The target was the bacterial enamine deaminase RidA.

Target sequence: MKAIYLPDQPRPKGHYAPAMVHNNTVYVSGQLPVDKQGAIQLGTLEEQTELCLRNMEAVLKASGSDLQHVLKTTIYISDITYWPSVNEVYARIMGDHRPARAIVPAGPLHYGCLVEIECIAALSGN
The starting binder, a nanobody: QVQLQESGGGLVQAGGSLRLSCAVSGITVSKAVMYWYRQAPGKQRELVAIILRDGSTYYADSAKGRFTISRDNTKNTVYLQMDNLKPEDTAVYYCNALSISGSYWGQGTQVTVSS

Structure prediction before any mutation:
Amino acid sequence: MKAIYLPDQPRPKGHYAPAMVHNNTVYVSGQLPVDKQGAIQLGTLEEQTELCLRNMEAVLKASGSDLQHVLKTTIYISDITYWPSVNEVYARIMGDHRPARAIVPAGPLHYGCLVEIECIAALSGN
Amino acid sequence: QVQLQESGGGLVQAGGSLRLSCAVSGITVSKAVMYWYRQAPGKQRELVAIILRDGSTYYADSAKGRFTISRDNTKNTVYLQMDNLKPEDTAVYYCNALSISGSYWGQGTQVTVSS
Repeated sequence: MKAIYLPDQPRPKGHYAPAMVHNNTVYVSGQLPVDKQGAIQLGTLEEQTELCLRNMEAVLKASGSDLQHVLKTTIYISDITYWPSVNEVYARIMGDHRPARAIVPAGPLHYGCLVEIECIAALSGN
Repeated sequence: QVQLQESGGGLVQAGGSLRLSCAVSGITVSKAVMYWYRQAPGKQRELVAIILRDGSTYYADSAKGRFTISRDNTKNTVYLQMDNLKPEDTAVYYCNALSISGSYWGQGTQVTVSS
């Protein structure tokens, strides 16, 4: 069992690791639209969604995985009306890979974010 | 069986350089994520550097600009070049590999930086 951190990013302030790896499976904590310095980026819904996915991708790669090995994605949105735009950005970034997925209207998210994304993935054998 | 063996530690004056090696057998370094950690006496083990499978590298703020992780796929070996060493760099340095077959640790090599 291994906790995964990115050494060029601040350690999370909350009681969690960015990811845990066990039995060739990666469990990625919810990703917010933060930059490399940990600052929240409250851009457009589309910009926040893309940044969450790119942050997730960085954690997956540090975990020996990538977006093409995601098994399950859960997307939290602060308002149900965001569903179509979030879906469109997600589809563009994930491409032909179609993991199991839920998009969940969750009410207000931390720090005023519009989107938060977590996933479970397999390690890549290459 | 998988083995990681660190070498290259020792005593060095502040401002000096050391190159650590991690010789790996039983897995292929280019198919793993390779890490260097360090642990100073009385402190928690901290991540220093990562080299990803695609060759991309990441560094802790304390190491950035001074340390370089690299690998030699023909020798199945990972390196940590440490320049401009400071007394705060004194620690046991550990190589760690994450692959589809598991996570593996070396026994560590001592680095001591005198002022």

Whether each change helped or hurt binding was a computer's prediction, as were the structures, and no experiment has checked either.

We began in the first binding loop, CDR1, with p.Tyr35Lys, numbering residues straight along the chain. In the starting design, the binder's Tyr35 packed against the target's Lys2, and its side chain hydrogen-bonded to the backbone of the target's Ala62. The mutant came out far behind in the prediction, and the model offered no binding arrangement we could trust. A likely reason is that lysine has no aromatic ring to lay against that part of the target. The starting design remained the working design.

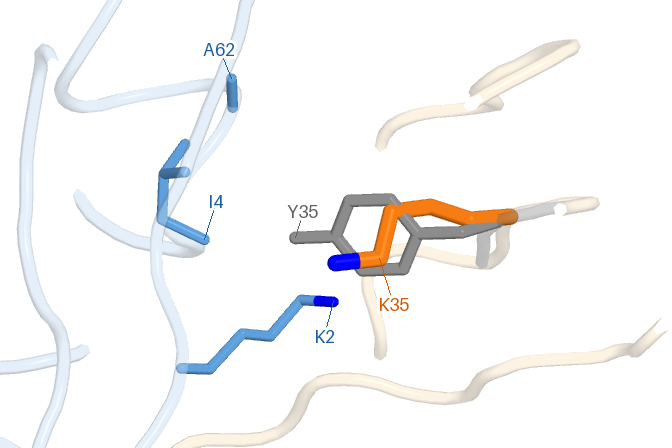
Close-up of p.Tyr35Lys laid onto the earlier design's pose, with the old side chain in gray, the new one in orange, and the target's Lys2, Ile4 and Ala62 in blue. Here and below, any dashes link polar atoms that lie close in one sampled model; the text follows the consensus of the predictions, so the two can differ.

The second mutant carried two substitutions, p.Arg53Lys in CDR2 and p.Ile100Glu in CDR3. Arg53 of the binder had reached the target's Gly64, Ser124 and Asn126, with side-chain hydrogen bonds to Ser124 and to the backbones of Gly64 and Ser124. Ile100 had used its own backbone to hydrogen-bond with the target's Asn24. Together, the two changes fell far behind in the prediction, with no dependable placement for either new residue. Glutamate did put a charge where a greasy side chain had been, but the pair was tested as one, so the blame could not be assigned. The working design was unchanged.

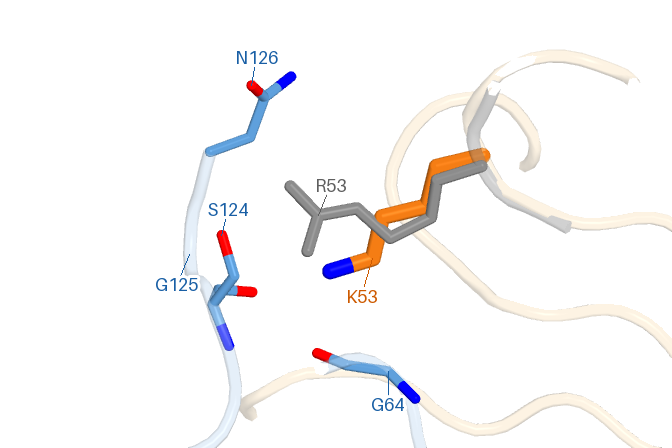
Close-up of p.Arg53Lys laid onto the earlier design's pose, with the target's Gly64, Ser124, Gly125 and Asn126.

Next we stayed at the same CDR2 position, with p.Arg53Ser on its own. The residue being replaced was still that arginine, with its hydrogen bonds around the target's Gly64 and Ser124. This mutant, too, was predicted to bind far less well, and its interface could not be modelled with confidence. Serine is polar but much shorter, so it probably could not span the same distance. We kept the working design as it was.

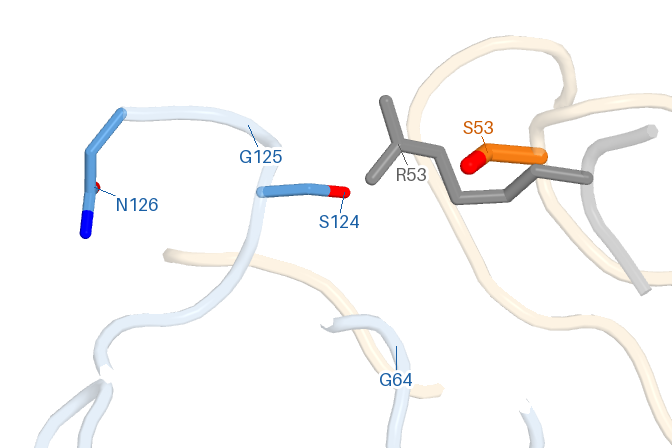
Close-up of p.Arg53Ser, with the target's Gly64, Ser124, Gly125 and Asn126.

Then we turned to CDR3 and p.Leu98Thr. Leu98 had been the binder's broadest greasy contact, packing against the target's Lys2, Val21, Ser63 and Leu123. In the prediction, this one came out level with the working design, so it was not carried forward. The modelled binder had moved, however: Thr98 now lay near the target's Leu42, Gly43 and Gln48, with only light contact. With the binder sitting elsewhere, the result said little about what threonine would do in the original site.

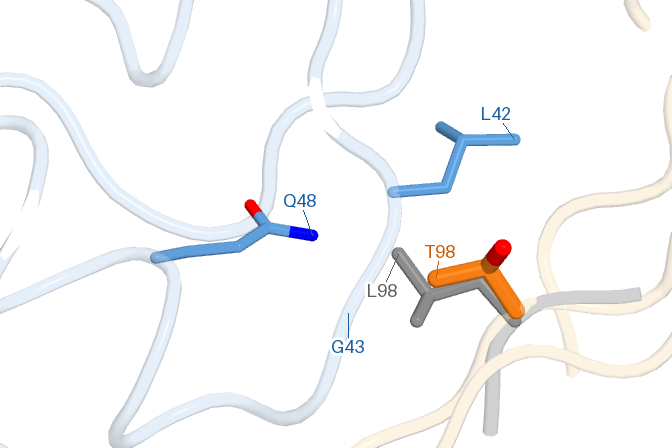
Close-up of p.Leu98Thr, with the old binder laid onto the new pose and the target's Leu42, Gly43 and Gln48 drawn.

Another CDR3 substitution followed, p.Ser101Asn. Ser101 had made only slight contact with the target's Asn24. The mutant came out behind in the prediction, by a plain margin rather than a huge one, and Asn101 had no reliable modelled position. Asparagine is bulkier than serine, which may have been awkward there, but the contacts did not settle it. The working design stood.

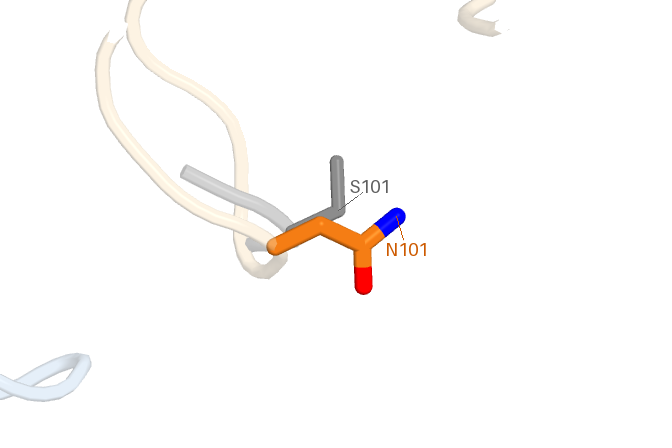
Close-up of p.Ser101Asn, with no target residue close enough to be drawn.

The sixth mutant paired p.Val33Ser in CDR1 with p.Arg53His in CDR2. Val33 had lightly brushed the target's Lys61, Ala62 and Gly64, while Arg53 held its hydrogen bonds to Gly64 and Ser124. The prediction put the pair far behind, again without a believable interface. Histidine is shorter than arginine, so lost reach may have contributed, but the serine at position 33 could not be cleared. Neither change was kept.

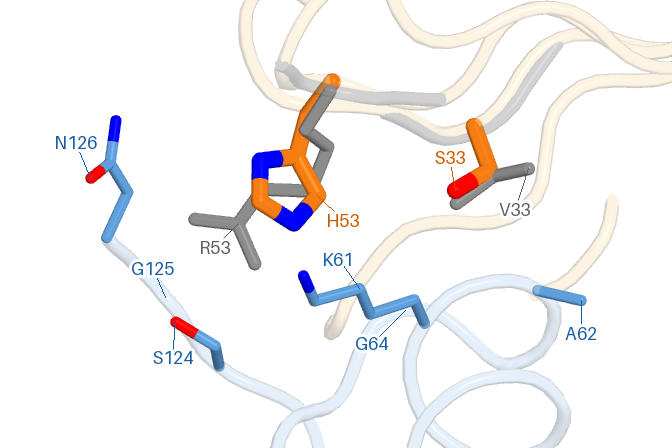
Close-up of p.Val33Ser and p.Arg53His laid onto the earlier design's pose, with the target's Lys61, Ala62, Gly64, Ser124, Gly125 and Asn126.

We next combined p.Tyr58Phe in CDR2 with p.Asn96Trp in CDR3. Tyr58 of the binder had packed against the target's Pro7 and Asp8, and Asn96 had hydrogen-bonded to the target's Lys2. Far behind was the verdict once more, and the model could not place the binder convincingly. Tryptophan would be a poor replacement for asparagine's polar link to a lysine, though this double mutant could not show which change did the harm. The working design carried on unaltered.

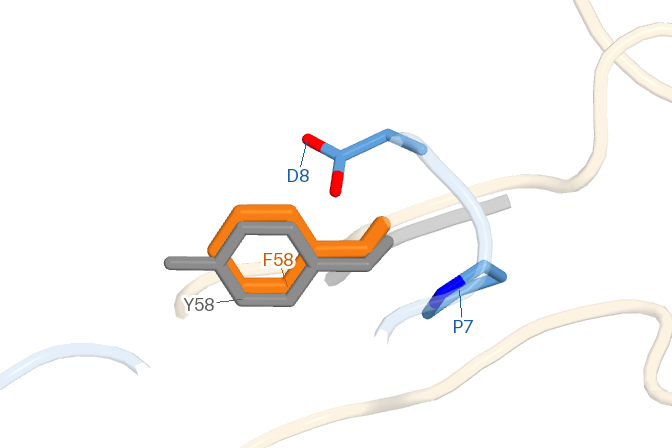
Close-up of p.Tyr58Phe, with the target's Pro7 and Asp8.

After that came another pair: p.Asp54Ser in CDR2 and p.Ser103Asp in CDR3. Asp54 had only grazed the target's Lys61, and Ser103 had only grazed its Lys2. This mutant came out ahead in the prediction, and both substitutions entered the working design. Asp103 now formed a modelled salt bridge with Lys2, opposite charges meeting, while Ser54 had no lasting contact with the target. The salt bridge is a reasonable explanation for the gain, but the two changes were never separated.

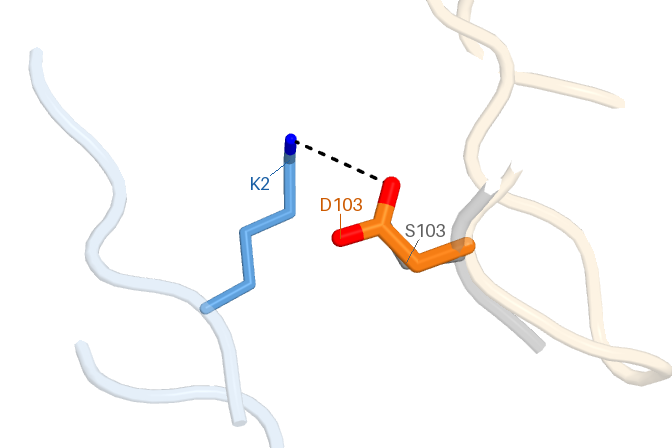
Close-up of p.Ser103Asp, with the target's Lys2.

On that new background we tried p.Ile50Thr in CDR2. Ile50 had packed against the target's Pro7. The mutant dropped far behind in the prediction, and its modelled interface was not dependable. Threonine is smaller and more polar than isoleucine, so it was probably a weaker partner for a greasy proline. The isoleucine stayed.

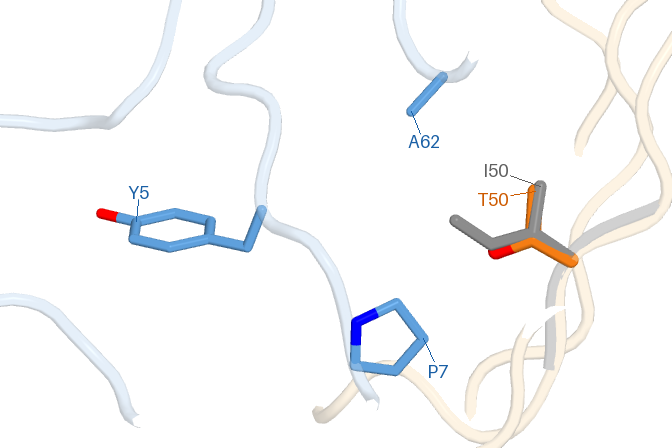
Close-up of p.Ile50Thr laid onto the earlier design's pose, with the target's Tyr5, Pro7 and Ala62.

Close by in CDR2, the next substitution was p.Tyr59His. Here the binder's Tyr59 had paired with the target's Asp8 through a hydrogen bond between the two backbones. The histidine mutant came out ahead in the prediction and became the working design. Oddly, that backbone bond was no longer listed, and His59 made only light contact with Pro7 and Asp8. The contacts did not explain the gain.

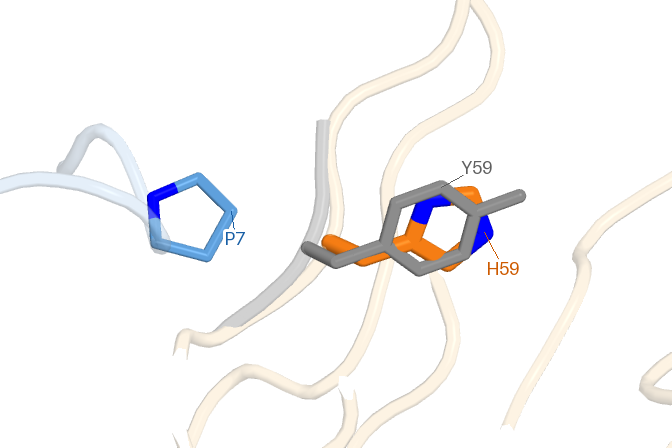
Close-up of p.Tyr59His, with the target's Pro7.

We then returned to CDR1 with p.Tyr35Asp. Tyr35 was still packed against the target's Lys2 and bonded to the backbone of Ala62. This time the new side chain was negative, facing a positive lysine, yet the mutant was predicted to be far behind, without a trustworthy pose. Lysine had failed here as well, so what the two shared, the loss of the aromatic ring, looked like the better explanation than charge. Tyr35 remained.

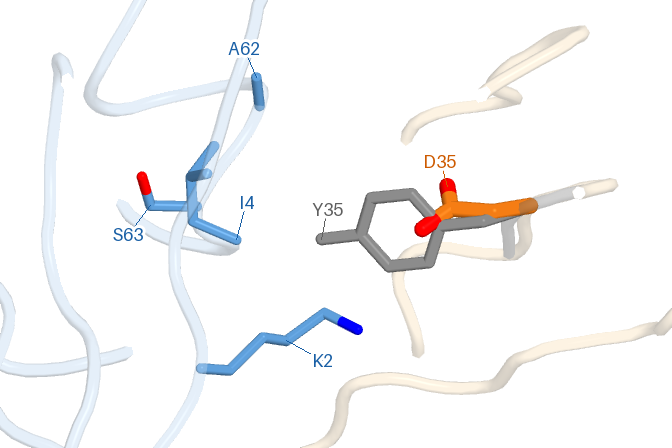
Close-up of p.Tyr35Asp laid onto the earlier design's pose, with the target's Lys2, Ile4, Ala62 and Ser63.

Two CDR3 substitutions came next, p.Leu98Ile and p.Ile100Glu. In the working design, Leu98 packed against the target's Lys2, Val21 and Leu123. Ile100 kept its backbone hydrogen bond to Asn24 and packed against Asn24 and Gly125. The double mutant came out far behind in the prediction, and neither residue could be placed with confidence. Leucine to isoleucine is a mild change and isoleucine to glutamate a drastic one, which made the glutamate the likelier culprit, though not a proven one. Nothing was carried forward.

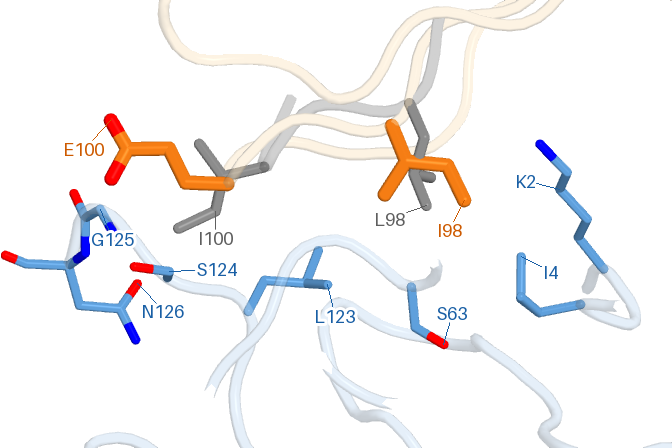
Close-up of p.Leu98Ile and p.Ile100Glu, with the target's Lys2, Ile4, Ser63, Leu123, Ser124, Gly125 and Asn126.

Back in CDR2, we tested p.Tyr58Thr alone. Tyr58 was packed against the target's Pro7. The prediction called it even, so the working design did not change. Thr58 packed against Pro7 and Asp8, and the binder's Leu47, a framework residue, gained contact with the target's Tyr5, while Ile100 lost its packing against Asn24. Those small gains and losses may have roughly cancelled, and the aromatic ring at 58 did not appear essential.

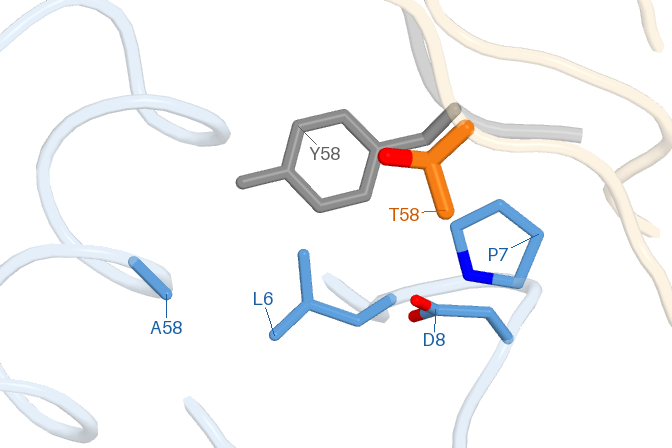
Close-up of p.Tyr58Thr, with the target's Leu6, Pro7, Asp8 and Ala58.

In CDR3 again, the substitution was p.Asn96Leu. Asn96 was the residue that hydrogen-bonded to the target's Lys2. The mutant came out far behind in the prediction, with no settled interface. Leucine cannot form a side-chain hydrogen bond, so losing that polar link is a fair inference. The asparagine was retained.

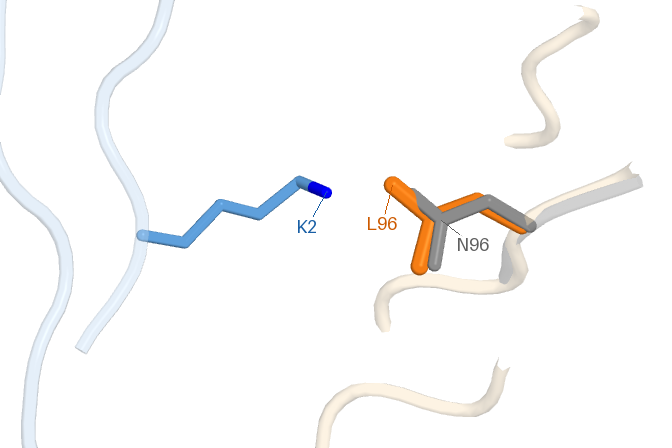
Close-up of p.Asn96Leu laid onto the earlier design's pose, with the target's Lys2.

Then came p.Arg53Lys, this time alone and on the updated working design. Arg53 was now packed against the target's Ser124 and hydrogen-bonded to its backbone. The mutant came out ahead in the prediction and became the working design. Lys53 bonded instead to the backbone of Gly64 and packed against that glycine. Lysine keeps the positive charge and much of the length of arginine, which may be why it was tolerated here; why it was better, the contacts did not say.

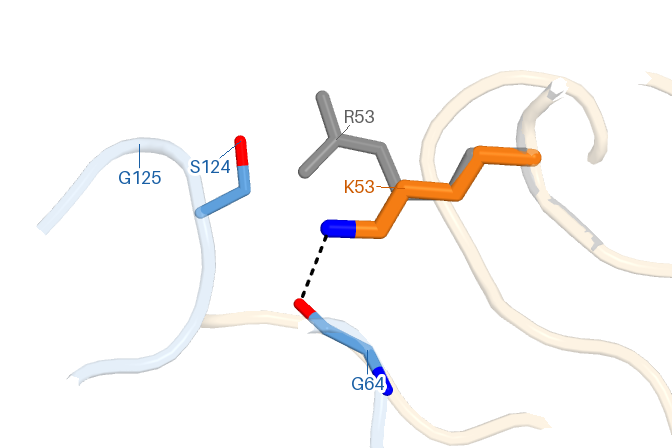
Close-up of p.Arg53Lys, with the target's Gly64, Ser124 and Gly125.

That last mutant was the best of the series, predicted to be far ahead of the starting design. It carried p.Arg53Lys, p.Asp54Ser, p.Tyr59His and p.Ser103Asp.

The best design: QVQLQESGGGLVQAGGSLRLSCAVSGITVSKAVMYWYRQAPGKQRELVAIILKSGSTYHADSAKGRFTISRDNTKNTVYLQMDNLKPEDTAVYYCNALSISGDYWGQGTQVTVSS

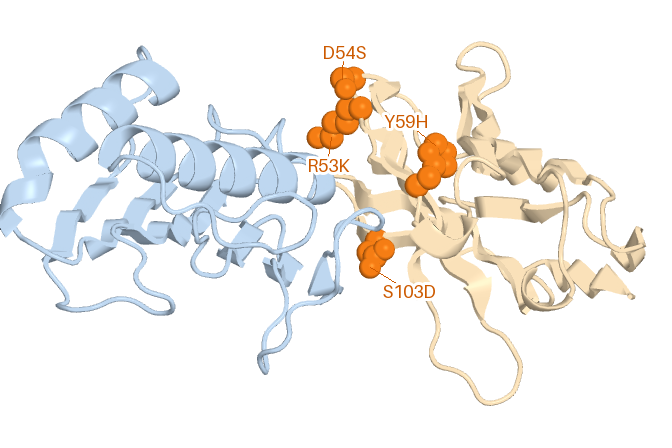
The whole final complex, with the target in pale blue, the binder in pale orange, and the side chains that differ from the start as orange spheres.

So what did the predictions favor in a binder for this target? Much of the interface gathered around the target's Lys2. There they favored an aromatic tyrosine at 35, where both charged replacements failed, and a polar asparagine at 96, where leucine failed alone and tryptophan failed in a pair. An aspartate at 103 supplied a salt bridge, although its benefit was only seen alongside p.Asp54Ser. Leu98 added greasy contact with Lys2, Val21 and Leu123; threonine there shifted the modelled pose, and isoleucine was tried only beside a glutamate.

The target's Pro7 favored a greasy side chain at 50, and threonine was a poor substitute. Leu47 also packed there but was never varied. Position 58 was more forgiving, since threonine held level. Near Gly64 and Ser124, position 53 favored a long, positively charged side chain: serine failed alone and histidine in a pair, while lysine did well alone on the later background. Histidine at 59 was favored for reasons the contacts leave open.

As for what to avoid, the predictions spoke against losing the ring at 35, the polar group at 96 or the greasy bulk at 50. They also advised caution with asparagine at 101 and with glutamate at 100, which was present in two failed pairs but never tested alone.